A nanobody against the maintenance system killer protein

A single tyrosine, on a loop just beyond a helix, is the most distinctive feature of the site where a 123-residue nanobody is modelled against the maintenance system killer protein. All structures and binding outcomes described here are computed, and none is measured.

The target sequence is: MKPTTNKGVIHIKDAIVLLEAGYPCDLRLWKLSTGDILHYRGAVCIGGHWRRGTHRVRLPESGLIREFRDVTLFEINNMTIYR

The starting nanobody sequence is: QLQLVETGGGLVKPGGSLRLSCVVSGFTDSPYVLAWVRQAPGKELEWVSTIFPFANTMYYEDSVRGRFTISTDNAKNTLYLQMSSLKPEDTAVYYCARDLGRYGSGERIFDPWGQGTQVTVSS

Residues are numbered sequentially along each chain, without an antibody scheme. At the start, the target's Tyr23 is surrounded by the binder's Trp47 in the framework, Thr50, Phe52 and Tyr59 in CDR2, and Asp99 and Arg108 in CDR3. CDR2 also meets the target's helix, from Asp14 to Ala21, and its N-terminal loop. Each step makes one swap in the parent, the best binder so far.

The first step is Pro31→Tyr in CDR1, where proline only grazes the target's Asp14. Once this swap is made, the binder is predicted to grip the target more tightly than the parent does, and the variant becomes the new parent. Tyrosine hydrogen-bonds to Asp14 and rests against both it and Val17, probably because its ring and hydroxyl suit this partly apolar, partly charged patch. Elsewhere, binder Arg65 gains a hydrogen bond to target Thr4, while binder Arg108 loses its bonds to the target backbone.

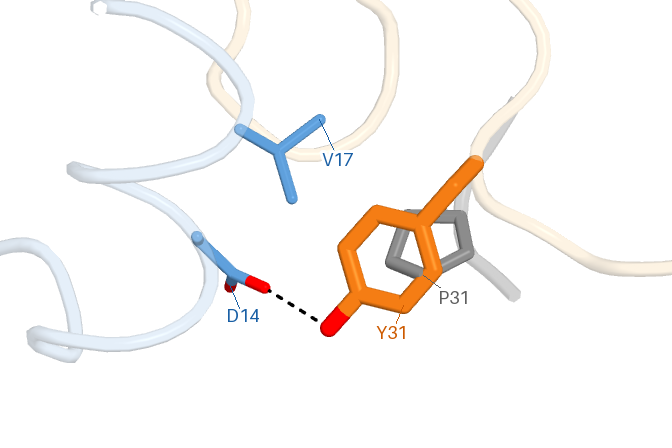
Pro31→Tyr, with the old side chain in gray, the new one in orange, and target Asp14 and Val17 in blue. Throughout, dashed lines are the polar contacts of just the one model drawn; only those that persist from model to model count as bonds in the text.

Arg102→Asn changes a CDR3 residue in light contact with target Ala21, Gly22 and Val44. Once it is introduced, the predicted interaction persists essentially unaltered, and the parent is kept. Asparagine forms a main-chain hydrogen bond with Ala21, and the arginine's length and charge appear dispensable.

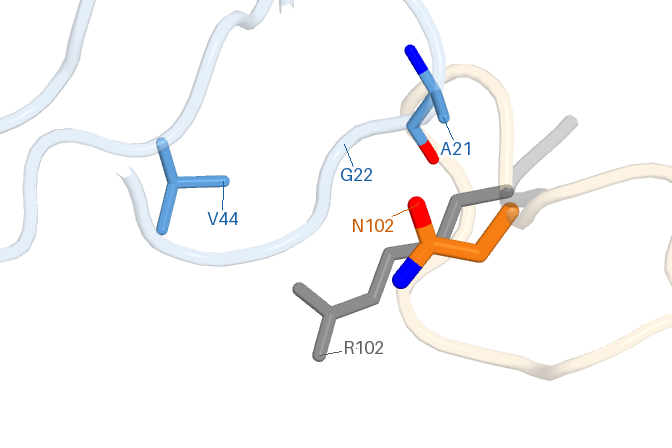
Arg102→Asn beside target Ala21, Gly22 and Val44.

Phe54→His replaces a CDR2 residue that lies against target Asp14 and Val17 and bonds to Lys7 through its backbone. Owing to this swap, the modelled complex weakens, so phenylalanine stays. Histidine only brushes Asp14, and binder Tyr31 loses its hold on that residue too. The smaller, more polar ring probably covers the helix less well.

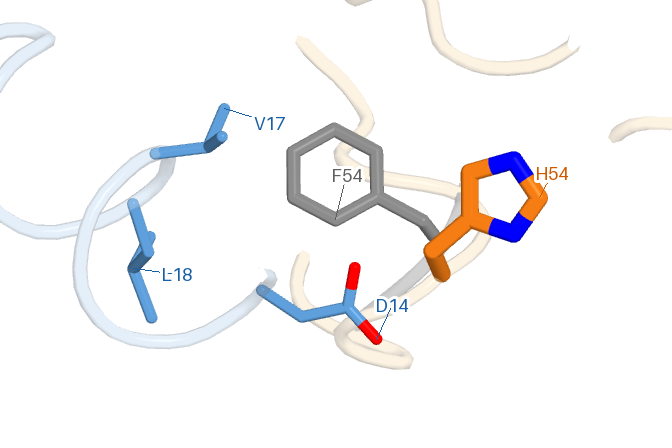
Phe54→His with target Asp14, Val17 and Leu18.

Asn56→Gly alters a CDR2 residue that hydrogen-bonds to target Asn6 and, through its backbone, to Thr5. The computed effect on binding is favorable, and the swap is carried forward. Glycine keeps the Thr5 bond and pairs backbone to backbone with Asn6, while binder Ala55 and Thr57 settle against target Leu18. Its conformational freedom may let the loop sit closer.

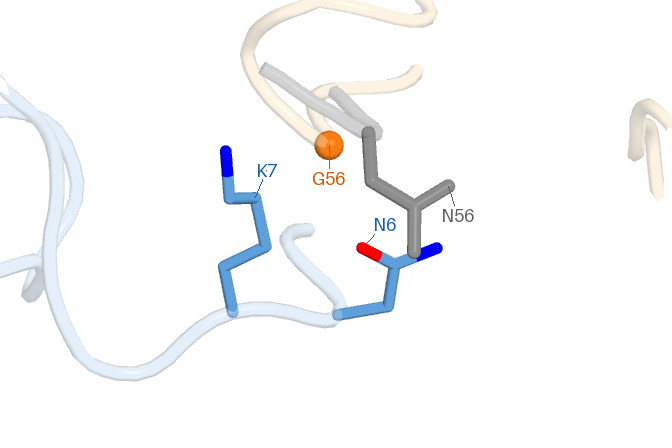
Asn56→Gly near target Asn6 and Lys7.

Arg108→Asn shortens a CDR3 side chain that leans on and hydrogen-bonds to target Tyr23. The predicted outcome is a less stable complex, and the parent stands. The binder adopts a different pose, with asparagine against target Pro3, which suggests that the shorter side chain cannot keep hold of Tyr23.

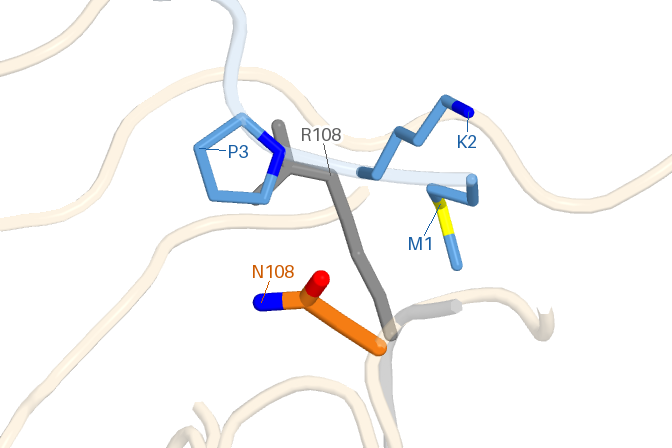
Arg108→Asn with target Met1, Lys2 and Pro3, the old binder laid onto the new pose.

Phe52→Asn removes a CDR2 ring nestled among target Leu18, Ala21 and Tyr23. With this swap made, the binder is expected to grip far more loosely than the parent, which is retained. The pose changes and asparagine scarcely reaches Tyr23. A small amide presumably cannot fill this hydrophobic junction of helix and loop.

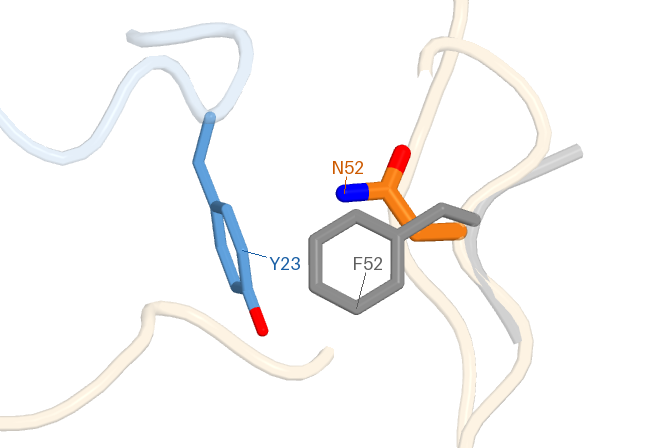
Phe52→Asn with target Tyr23, the old binder superposed on the new pose.

Arg102→Val returns to a CDR3 position that now only skims target Ala21. Once valine is introduced, the computed interaction weakens, and the swap is dropped. The binder sits differently, with the valine backbone bonded to target Asn77. Since asparagine is tolerated in an earlier parent, valine's branched, apolar character is a likelier cause than the lost charge.

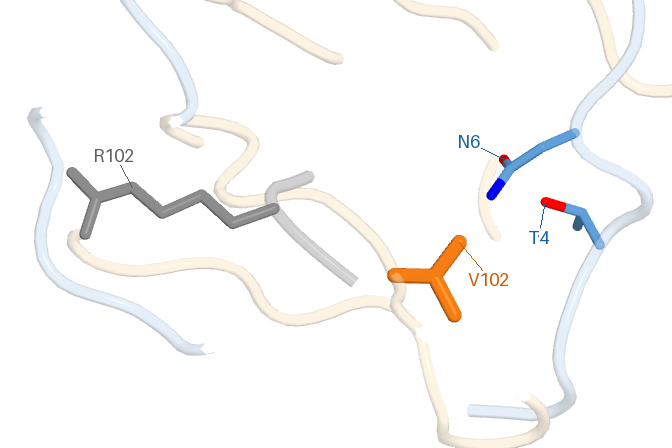
Arg102→Val with target Thr4 and Asn6, the old binder laid onto the new pose.

Thr57→Ile changes a CDR2 residue resting on target Leu18. Owing to this swap, the complex is predicted to weaken greatly, and threonine stays. Isoleucine touches both Leu18 and Met79, but binder Ala55 leaves Leu18, binder Gly56 loses its main-chain bond with target Asn6, and binder Arg65 releases target Thr4. The extra bulk may lever the loop out of its seat.

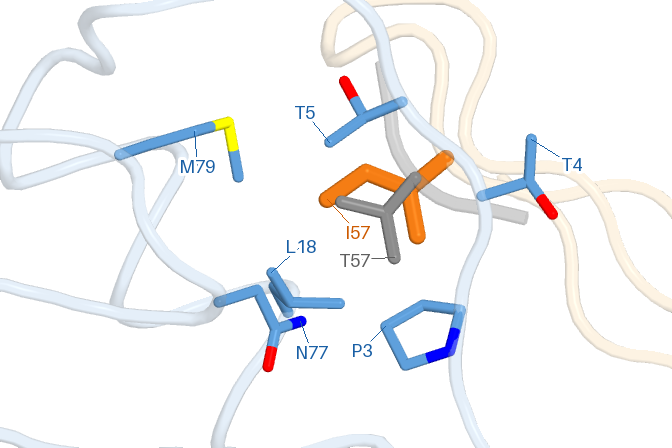
Thr57→Ile among target Pro3, Thr4, Thr5, Leu18, Asn77 and Met79.

Ser105→Gly concerns a CDR3 residue with no consistent target contact. For binding, the prediction is favorable, and this variant becomes the parent. Glycine lightly meets target Gly22, Val44 and Cys45, while binder Arg108 stops leaning on target Tyr23 but keeps its hydrogen bond. These faint contacts do not explain the gain, although an easier turn in the loop might.

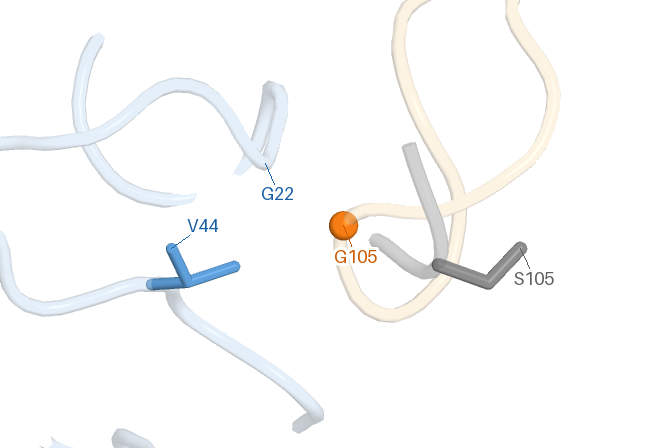
Ser105→Gly near target Gly22 and Val44.

Ala55→Leu enlarges a CDR2 side chain that sits on target Leu18. The computed outcome is a greatly destabilized complex, so alanine is kept. Leucine reaches target Ile10 and Asp14 as well as Leu18, yet binder Gly56 loses its main-chain bond with target Asn6, and binder Arg102 comes off target Tyr23. As at position 57, added hydrophobic contact seems to cost the loop its close fit.

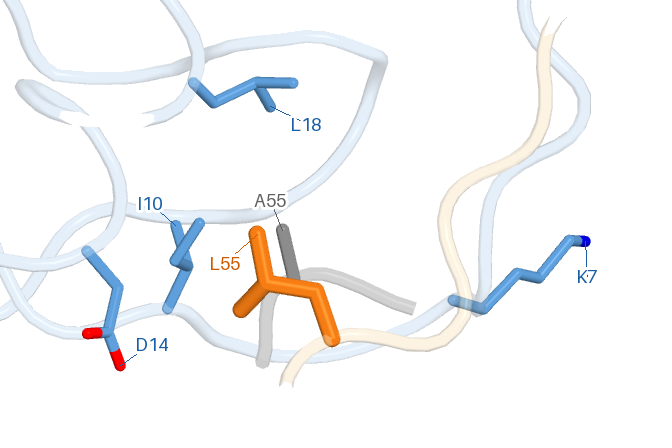
Ala55→Leu with target Lys7, Ile10, Asp14 and Leu18.

Asp99→Ala removes a CDR3 carboxylate from a residue that touches and hydrogen-bonds to target Tyr23. Once this swap is made, the predicted grip is far looser than the parent's, and the variant is set aside. The binder cannot be placed reliably, so no new contacts can be described. Loss of a hydrogen-bond partner for the tyrosine is a plausible cause.

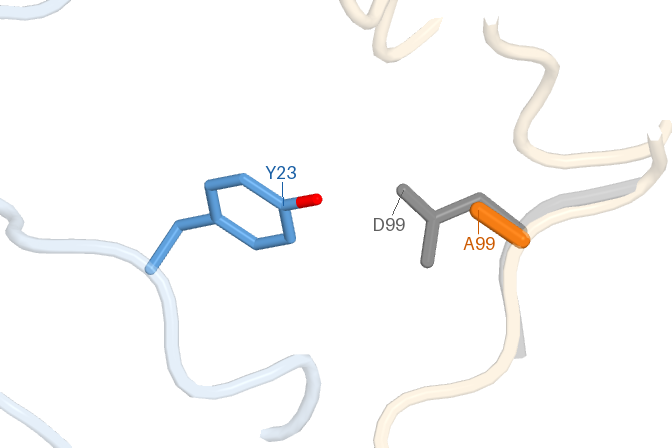
Asp99→Ala with target Tyr23, the variant laid onto the earlier design's pose.

Met58→Leu alters a CDR2 residue that lies against target Thr4 and pairs with its backbone. With leucine introduced, the modelled interaction weakens sharply, and methionine remains. Leucine preserves both interactions with Thr4, so the contacts leave this result unexplained.

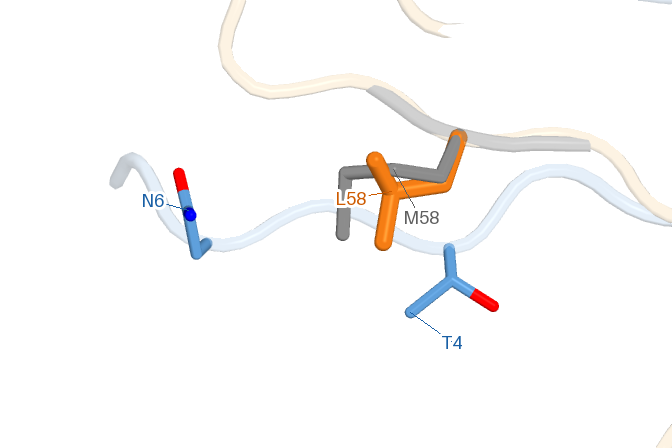
Met58→Leu beside target Thr4 and Asn6.

Tyr31→Lys replaces the CDR1 ring that covers target Asp14 and Val17 and hydrogen-bonds to the former. Owing to this swap, the complex is expected to be much weaker, and tyrosine is retained. The pose shifts, and lysine merely grazes Val17 without pairing with Asp14. Together with the proline comparison, this suggests that the patch prefers a broad ring with a hydroxyl, even over a complementary charge.

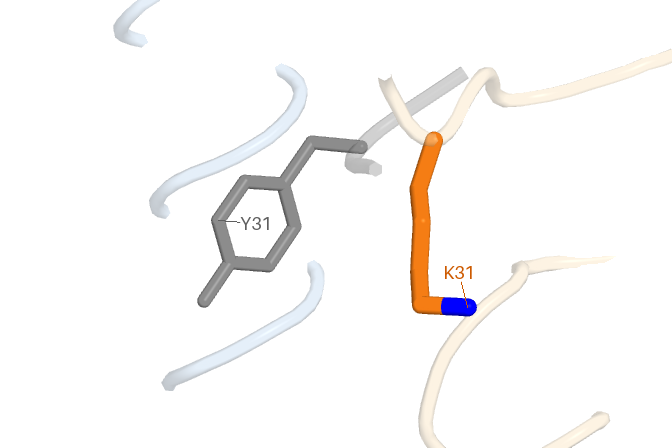
Tyr31→Lys, the old binder laid onto the new pose, with no target residue close enough to draw.

Gly104→Phe adds a ring where CDR3 passes lightly over Val44, Cys45, Ile46 and Arg58 on the target's strands. The predicted effect on binding is unfavorable, and glycine stays. Phenylalanine rests on Ile46, but binder Arg102 loses its packing against target Gly22 and Tyr23. The ring may push CDR3 away from that loop.

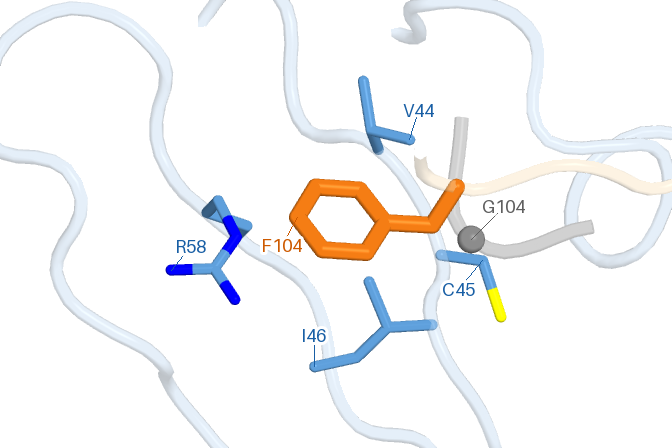
Gly104→Phe with target Val44, Cys45, Ile46 and Arg58.

Arg108→Leu replaces the CDR3 arginine that hydrogen-bonds to target Tyr23. The modelled outcome is a strongly destabilized complex, and the parent is unchanged. Leucine lies against target Met1 and Pro3 in a different pose. Because asparagine also fares worse, the position appears to need arginine's combination of reach and hydrogen bonding, and perhaps its charge.

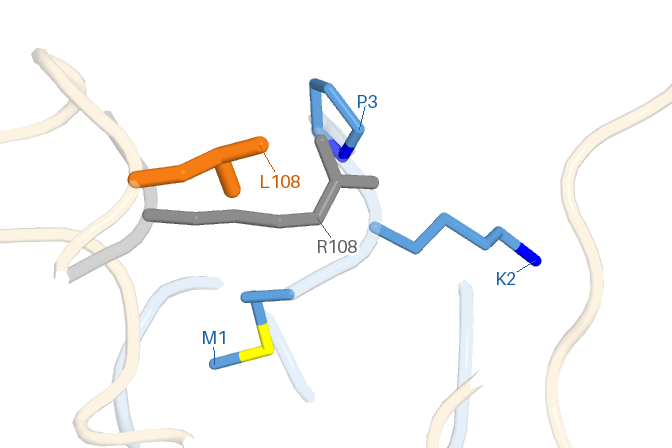
Arg108→Leu with target Met1, Lys2 and Pro3, the old binder superposed on the new pose.

Asp99→Tyr puts a large ring in place of the CDR3 aspartate that contacts and bonds to target Tyr23. Once it is made, the binder is predicted to hold the target far more loosely than the parent does, so aspartate stays. No dependable arrangement of the complex emerges. With both alanine and tyrosine disfavored, a compact hydrogen-bond acceptor seems to suit this position.

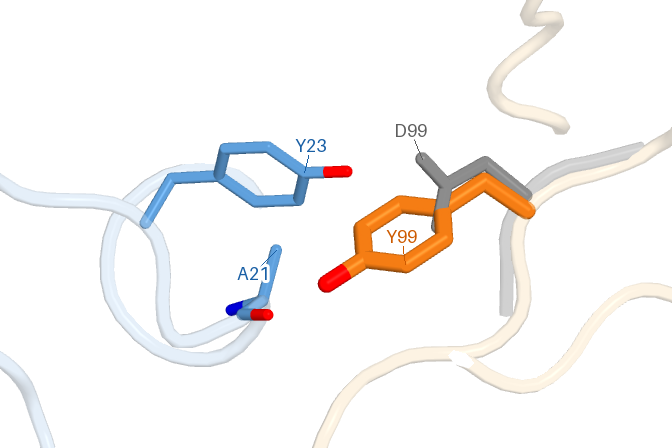
Asp99→Tyr with target Ala21 and Tyr23, the variant laid onto the earlier design's pose.

The best design overall carries Pro31→Tyr/Asn56→Gly/Ser105→Gly. It is predicted to bind far better than the starting nanobody, and its interface is modelled with confidence.

Its sequence is: QLQLVETGGGLVKPGGSLRLSCVVSGFTDSYYVLAWVRQAPGKELEWVSTIFPFAGTMYYEDSVRGRFTISTDNAKNTLYLQMSSLKPEDTAVYYCARDLGRYGGGERIFDPWGQGTQVTVSS

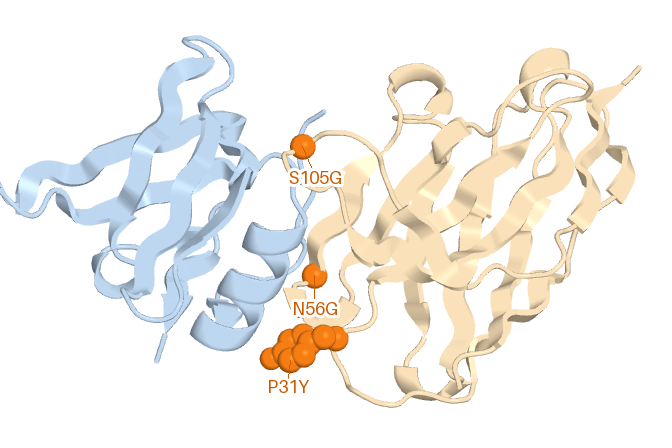
The whole final complex, with the target in pale blue, the binder in pale orange, and side chains that differ from the start as orange spheres.

The predictions favor a binder that encloses the target's Tyr23 with both apolar and polar partners: an aromatic ring at 52, a compact carboxylate at 99 and a long hydrogen-bond donor at 108. The binder's Trp47, Thr50 and Tyr59 complete this enclosure, although no swap tests them. Over the target's Asp14 and Val17, the preference is for broad rings, tyrosine at 31 and phenylalanine at 54.

Where the binder's loops run close to the target, the predictions favor small residues: alanine at 55, threonine at 57, and glycine at 56, 104 and 105. Methionine is preferred to leucine at 58 for reasons that remain unclear, and position 102 accepts arginine or asparagine better than valine. The changes to avoid are those that strip the target's tyrosine or helix of their partners, and those that add hydrophobic bulk at 55, 57 or 104, where new side-chain contacts come with the loss of existing ones and weaker predicted binding.